Target, a GNAT-family acetyltransferase from an unclassified Geomicrobium (possibly one domain of it): MIIPRSDIADAEIQQFFETYWGSSKMIVSSGEYDCTMLDGYAYIDDDEQIRGLITYTLRGPACEIISLDALDEGIGIGTRLVERVERRAVDDHCEHVRVITTNDNTHALLFYQKKGFRFHRIVTGAVDDARKRKPTIPLIASNGIPIQDEIILRKGVDTNPGVR

Starting design, an 85-residue minibinder: MKPKMEPVRLNSAEELREAAKEFPPSPSLDFARELAEKFFEEAPEGAYLEAVVQPFGNYGRARIILVVSLFEGEELKNSVAADLR

Folding the sequences together gives this model.
């Protein structure tokens, strides 16, 4: 079941980020965010446990996904959360949804492209710059790829949904 | 499993191999361990490794990673991650 993040106590959201991300702070080329302060949606299982969480912010014509987490593979949690944000972007009259990932994250690149996101911009060296402030960002990812660049993907939002 | 947030200092390749045994074997862990051993073998005297289990949230699912970093004094010289789950 997907519910708005606003229906969940701040303490539960803080605990989720501390448990799975180590921190609620996200630093990317588009900005620095406290994800506990962002709008979002959560996937709740039958035991009322958070099994997925997406956060986003509105930036002019864009709805930017800041974090996405889906704890159970193969049941479409990530897809459903992204679709919910896309619907919100339509309702808020955004022109597109966008997301930033890194060059090593081939899983995210595959996922978002299959959802209709396209490459918009590469910020060469963005992760190298971020590592100056956060030295704990690993240099080499688990797949052997040096973590160096940010890739911005975006998907146009249909502001004139079909009548049928 | 809860992530461990404090780094563990490792002063030899043997200590790295022993620390790696605390985790289920995997190709990712083998890759990271072998690369970190090379970091240490090529490093000047007095270098050391630090291992830390940390969350690495990104697309798809929450990930817990082991990061092994080579330091010379306070300077990070290299690092590699392994997926733990």
């Amino acid at each position: 079941m997907i519910i708005p993040r606003s229906d969940i106590a701040d303490a539960e959201i803080q605990q989720f980020f501390e448990t799975y991300w180590g921190s609620s702070k996200m630093i990317v080329s588009s900005g620095e965010y406290d994800c506990t302060m962002l709008d979002g949606y959560a996937y709740i299982d039958d035991d009322e446990q958070i099994r997925g969480l997406i956060t986003y912010t509105l930036r002019g014509p864009a709805c930017e996904i800041i974090s996405l987490d889906a704890l159970d593979e193969g049941i479409g949690i990530g897809t459903r959360l992204v679709e919910r944000v896309e619907r919100r972007a339509v309702d808020d009259h955004c022109e597109h949804v966008r997301v930033i990932t890194t060059n090593d994250n081939t899983h995210a690149l595959l996922f978002y492209q299959k959802k209709g996101f396209r490459f918009h911009r590469i910020v060469t060296g963005a992760v190298d710059d971020a590592r100056k402030r956060k030295p704990t960002i690993p240099l080499i990812a688990s797949n052997g790829i040096p973590i160096q660049d940010e890739i911005i993907l975006r998907k146009g939002v249909d502001t004139n949904p079909g009548v049928r | 499993m809860k992530p461990k947030m404090e780094p563990v200092r490792l002063n030899s390749a043997e200590e790295l191999r022993e620390a790696a045994k605390e985790f289920p074997p995997s190709p990712s862990l083998d890759f990271a361990r072998e690369l970190a051993e090379k970091f240490f073998e090529e490093a000047p005297e007095g270098a050391y490794l630090e291992a830390v289990v940390q969350p690495f949230g990104n697309y798809g699912r929450a990930r817990i990673i082991l990061v092994v970093s080579l330091f010379e004094g306070e300077e990070l010289k290299n690092s590699v991650a392994a997926d733990l789950r």

The target's site includes a helix end bearing Tyr20 and Trp21, strands around Ile27, Ser67 and Thr101, and a long loop containing Lys134 to Ile140. The binder starts with its residues 55 to 62 near the target's Tyr20 and its fourth strand paired with that loop.

All structures and binding outcomes here are computed predictions, not measurements. Each variant is compared with the parent, the best design so far.

## Variant 1: position 63

Would arginine 63 to aspartate make the binder better?

Prediction: Probably, yes. On the binder's third strand, Arg63 only grazes target Tyr20, and Asp63 has no lasting contact. The pose shifts: binder Gly57 and Asn58 gain hydrogen bonds to target Lys134, while binder Arg61 loses its salt bridge to target Glu73. The benefit of reversing the charge therefore seems indirect. This variant becomes the parent.

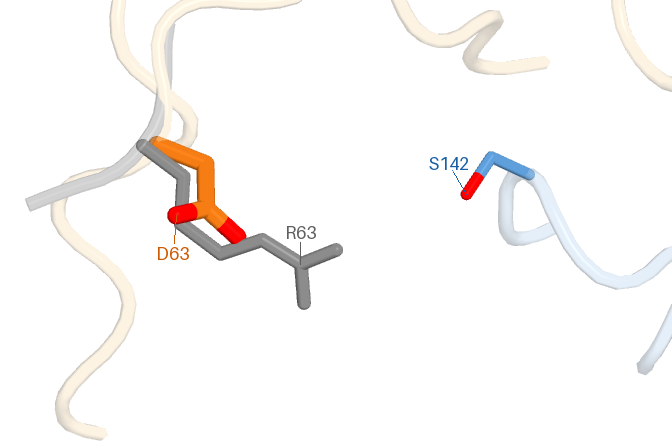
Arginine 63 to aspartate with target Ser142, showing the old side chain in gray, the new in orange and the target's residues in blue. Only one of the repeated predictions is pictured each time, with dashes for its possible hydrogen bonds; a bond that most other predictions lack is treated as absent in the text.

## Variant 2: positions 62 and 64

Is complex formation favoured or disfavoured by alanine 62 to leucine with isoleucine 64 to valine?

Prediction: Disfavoured. On the third strand, Ala62 rests against target Tyr20 and Trp21, but the bulkier leucine keeps only Trp21. The shorter Val64 loses a faint touch on target Thr19. Either substitution could be responsible, and neither is kept.

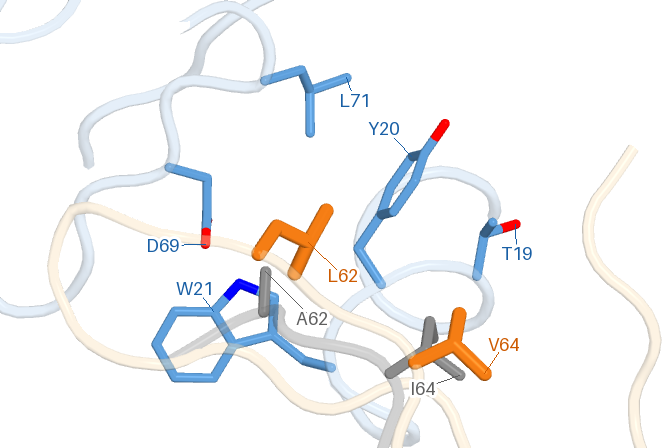
Alanine 62 to leucine and isoleucine 64 to valine, with target Thr19, Tyr20 and Trp21.

## Variant 3: positions 59 and 77

Does tyrosine 59 to phenylalanine, with lysine 77 to leucine, impair binding?

Prediction: Yes, binding is impaired. Tyr59, in a binder loop, lies against target Val28, Thr102 and Val127 and hydrogen-bonds to Glu150. Phenylalanine adds packing with target Ala130 and Ile137 but cannot make that bond. Position 77 stays off the target, so the missing hydroxyl is the likelier cause. The parent stays.

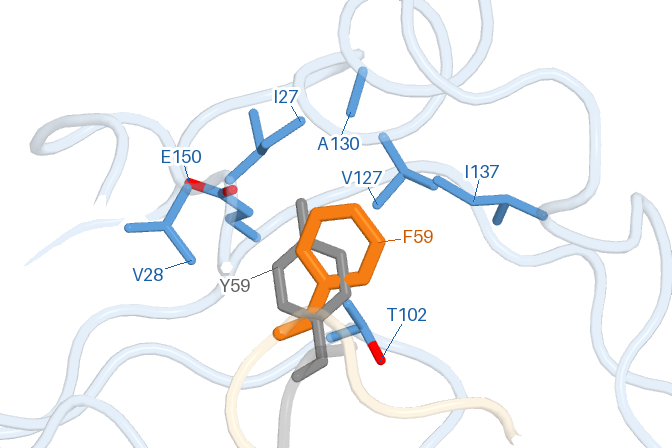
Tyrosine 59 to phenylalanine, with target Val28, Thr102, Val127 and Glu150.

## Variant 4: positions 35 and 60

Would leucine 35 to phenylalanine with glycine 60 to alanine improve the binder?

Prediction: Probably not; it looks far worse. On the second helix, Phe35 presses on target Ile140, which leucine only brushes. In the loop, Ala60 lightly touches more of the target than glycine, including Ile66, Val99 and Ile100. Binder Asn58 loses its bond to target Lys134. Crowding is possible, but its source is unclear, and both substitutions are dropped.

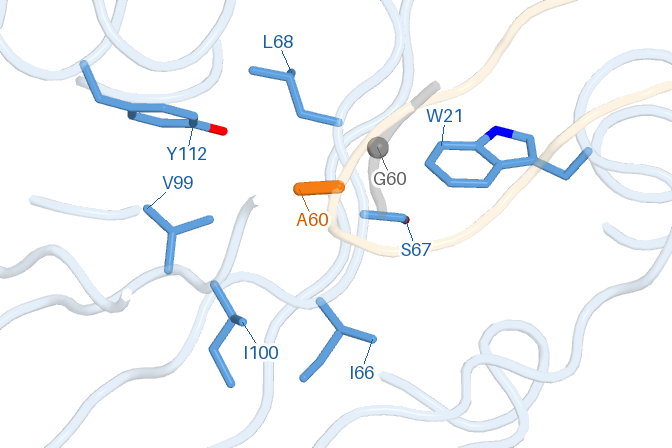
Glycine 60 to alanine, with target Trp21, Ile66, Val99 and Ile100.

## Variant 5: position 81

Does alanine 81 to threonine favour or disfavour the complex?

Prediction: Strongly disfavoured. On the fourth strand, Ala81 nestles against target Pro138, Ala141 and Ser142 and pairs backbones with Ile140. Threonine loses that pairing and meets target Thr136 and Pro138 in a shifted pose. Its branched side chain probably does not fit between the closely paired chains. Alanine stays.

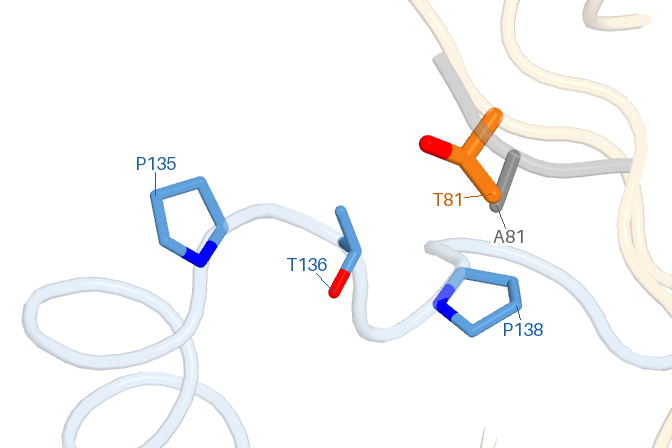
Alanine 81 to threonine, with target Thr136 and Pro138, the old binder laid onto the new pose.

## Variant 6: positions 55 and 58

Does proline 55 to serine, with asparagine 58 to glycine, impair binding?

Prediction: Yes, severely. On the second strand, Ser55 keeps proline's contacts with target Tyr20 and Trp21 but loses Gly22. Gly58 gives up asparagine's hydrogen bonds to target Ile27 and Lys134 and its packing on Ile137, and the pose moves. Both substitutions may also loosen the backbone. Neither is kept.

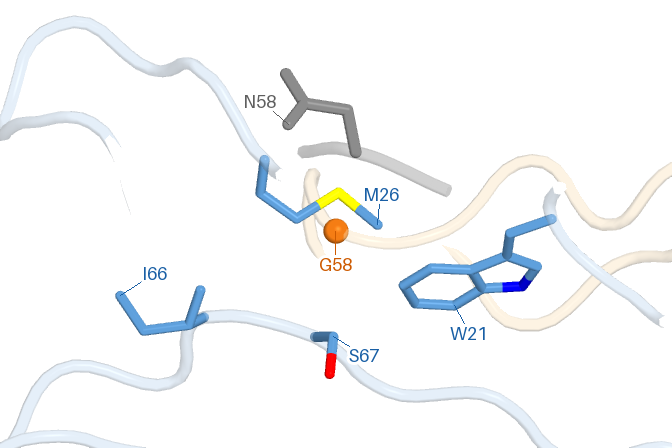
Asparagine 58 to glycine, with target Trp21 and Met26, the old binder laid onto the new pose.

## Variant 7: position 78

Would asparagine 78 to leucine make a better binder?

Prediction: Probably not; it looks about the same. On the fourth strand, Asn78 skims target Leu139 and Ile140, and leucine settles against Ile140. The hydrophobic match brings no evident gain, perhaps because it lies at the edge of the interface. The parent stays.

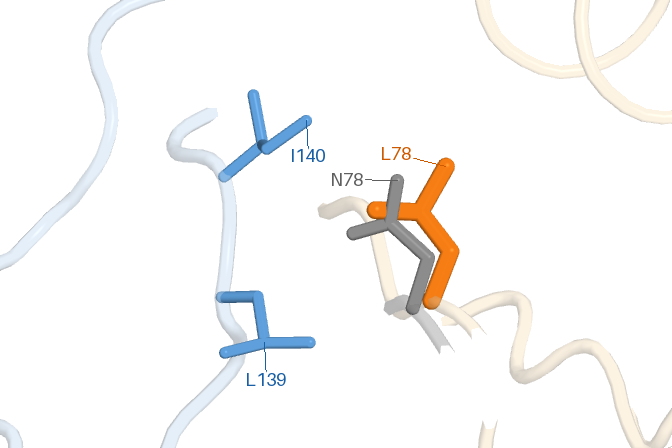
Asparagine 78 to leucine, with target Leu139 and Ile140.

## Variant 8: positions 55 and 62

Is complex formation favoured or disfavoured by proline 55 to tyrosine with alanine 62 to isoleucine?

Prediction: Heavily disfavoured. Binder Pro55 and Ala62 both sit against target Tyr20 and Trp21, and enlarging them may overfill that space. This variant has no reliable placement on the target, so its contacts cannot test the idea. It is set aside.

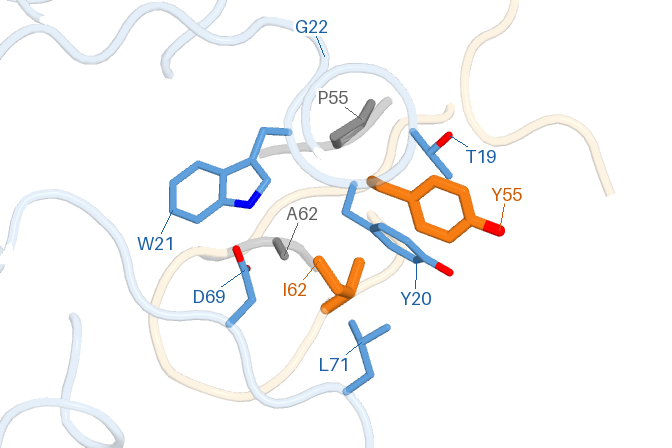
Proline 55 to tyrosine and alanine 62 to isoleucine, with target Tyr20 and Trp21, the variant laid onto the parent's pose.

## Variant 9: positions 57 and 80

Is binding impaired by glycine 57 to valine with valine 80 to alanine?

Prediction: Yes, greatly. In the parent, the Gly57 backbone bonds to target Lys134 and Val80 covers target Ile140. Valine may crowd the first spot and alanine underfill the second, but again the modelled pose is too uncertain to say. Neither is kept.

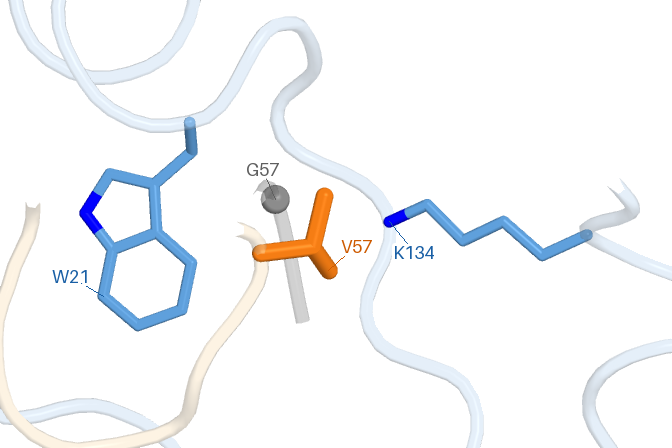
Glycine 57 to valine, with target Trp21 and Lys134, the variant laid onto the parent's pose.

## Variant 10: positions 56 and 58

Would phenylalanine 56 to leucine with asparagine 58 to arginine help the binder?

Prediction: Probably not; it looks worse. On the second strand, Phe56 lies against target Pro138 and Ile147, whereas leucine merely grazes Tyr20. In a shifted pose, Arg58 leaves target Ile27, Lys134 and Ile137 for a salt bridge with Asp104. The new charge pair apparently cannot repay the losses. The parent stays.

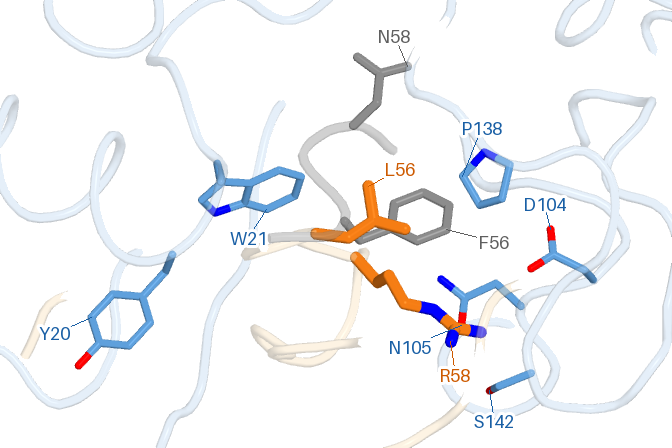
Phenylalanine 56 to leucine and asparagine 58 to arginine, with target Tyr20, Asp104 and Pro138, the old binder laid onto the new pose.

## Variant 11: position 58

Is the complex favoured or disfavoured by asparagine 58 to tyrosine?

Prediction: Favoured. Tyrosine trades asparagine's hydrogen bonds for one to target Thr136, keeps the packing on Lys134 and Ile137, and adds packing on Ile27. Binder Gly57 and Tyr59 now pair backbones with target Ile27. A broad ring with a polar tip seems to suit this partly hydrophobic surface. This variant becomes the parent.

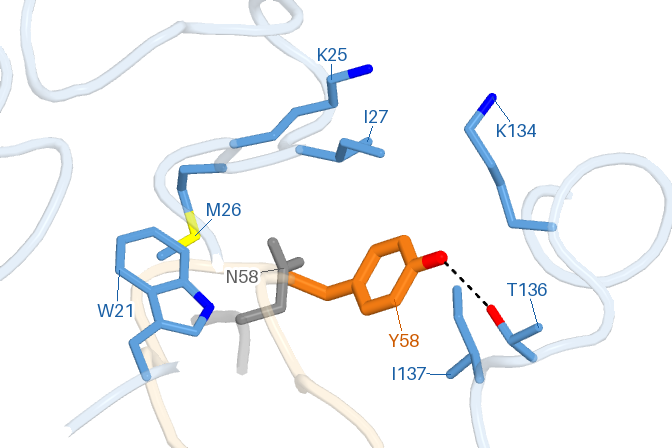
Asparagine 58 to tyrosine, with target Ile27, Lys134, Thr136 and Ile137.

## Variant 12: positions 58 and 64

Does tyrosine 58 to asparagine, with isoleucine 64 to valine, impair binding?

Prediction: Yes, badly. Asn58 loses the tyrosine's contacts and only brushes target Trp21. Ile64, which in this parent lies against target Tyr20, Trp21 and Gly22, loses its hold when shortened. Variant 11 suggests that the reversal at 58 explains at least part of the drop. Neither substitution is kept.

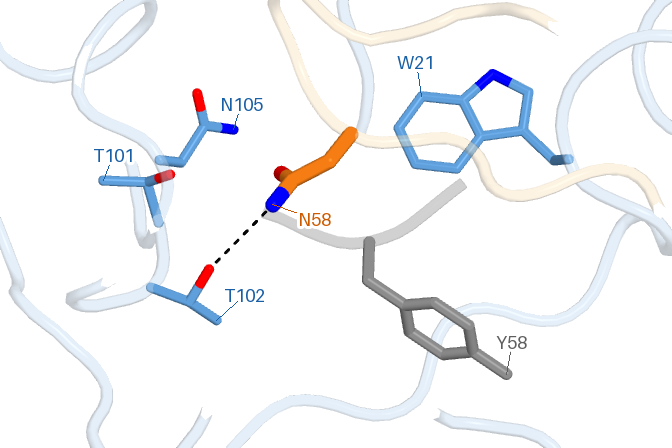
Tyrosine 58 to asparagine, with target Trp21, Thr101 and Thr102, the old binder laid onto the new pose.

## Variant 13: positions 39 and 56

Would phenylalanine 39 to tryptophan with phenylalanine 56 to tyrosine make the binder better?

Prediction: Probably, yes. On the second helix, Trp39 just reaches target Ile140, where phenylalanine has no lasting contact. Tyr56 preserves the ring packing on target Pro138 and a backbone bond to Trp21. These small differences do not explain the gain. Both substitutions are carried forward.

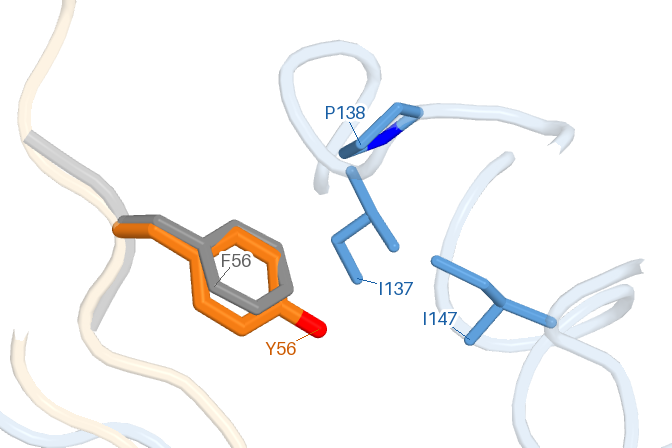
Phenylalanine 56 to tyrosine, with target Ile137, Pro138 and Ile147.

## Variant 14: positions 59 and 62

Do tyrosine 59 to histidine and alanine 62 to asparagine favour or disfavour the complex?

Prediction: Disfavoured. His59 keeps the backbone pairing with target Ile27 and bonds to Glu150, but its smaller ring loses Val127. Asn62 keeps target Trp21 and bonds to Asp69, while binder Ile64 slips off target Tyr20 and Gly22. The lost packing seems to outweigh the new hydrogen bonds. The parent stays.

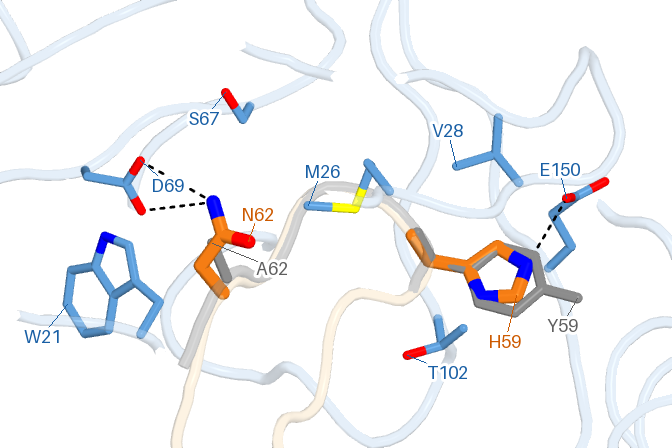
Tyrosine 59 to histidine and alanine 62 to asparagine, with target Trp21, Val28, Asp69 and Glu150.

## Variant 15: positions 20 and 60

Does alanine 20 to leucine, with glycine 60 to alanine, impair binding?

Prediction: No, it improves binding. Position 20, on the binder's first helix, stays clear of the target. Ala60 keeps glycine's light contacts and adds target Ile65 and Val99. Its methyl may fill a small hollow, or Leu20 may steady the fold. Ala60 also appears in variant 4, so the outcome evidently depends on the accompanying substitution or the parent. Both are carried forward.

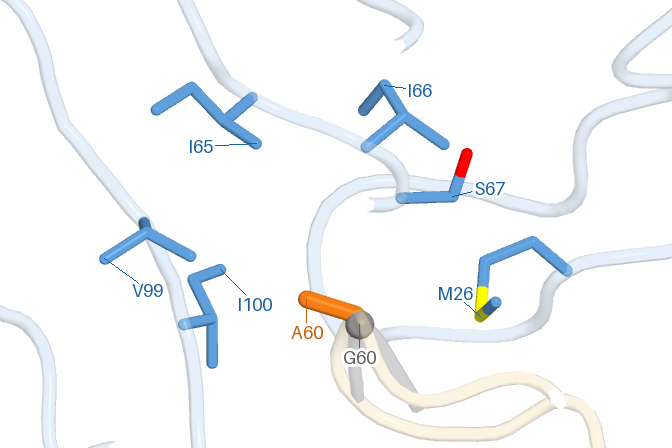
Glycine 60 to alanine, with target Met26, Ile65, Val99 and Ile100.

## Variant 16: position 59

Would tyrosine 59 to phenylalanine, on its own, improve the binder?

Prediction: Probably not; it looks far worse. Phenylalanine still meets target Val28, Thr101, Thr102 and Val127 and adds Glu150, but loses Ile100 and the backbone pairing with Ile27. Tyr59 shows no side-chain hydrogen bond in this parent, so the hydroxyl may matter by positioning the ring. Tyrosine stays.

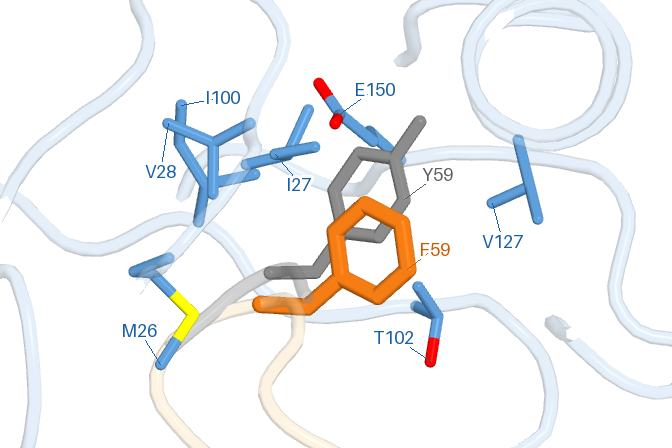
Tyrosine 59 to phenylalanine, with target Ile27, Val28, Ile100 and Glu150.

## The resulting design

The best design is variant 15, predicted to bind far better than the start, with a confidently modelled interface. It carries Leu20, Trp39, Tyr56, Tyr58, Ala60 and Asp63.

Final sequence: MKPKMEPVRLNSAEELREALKEFPPSPSLDFARELAEKWFEEAPEGAYLEAVVQPYGYYARADIILVVSLFEGEELKNSVAADLR

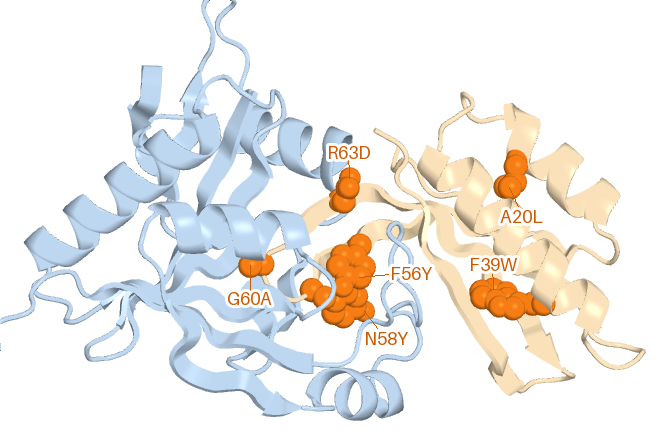
The whole final complex, with the target pale blue, the binder pale orange and side chains that differ from the start as orange spheres.

## What this target wants

The predictions favour two regions of backbone pairing: binder Gly57 and Tyr59 with target Ile27, and binder Ser79 and Ala81 with target Ile140. Around these, they favour tyrosine at binder position 58, against target Ile27 and Ile137, and at 59, against target Val28 and Val127. Alanine is preferred to threonine at 81.

With less certainty, since these changed only in pairs, they favour an aromatic ring at 56 on target Pro138, glycine at 57, valine at 80, and Pro55, Ala62 and Ile64 around target Tyr20 to Ser23. Aspartate is preferred to arginine at 63, despite having no lasting contact.

The predictions discourage removing the hydroxyl at 59, adding bulk at 62 or 81, and trading snug packing for an extra hydrogen bond or salt bridge.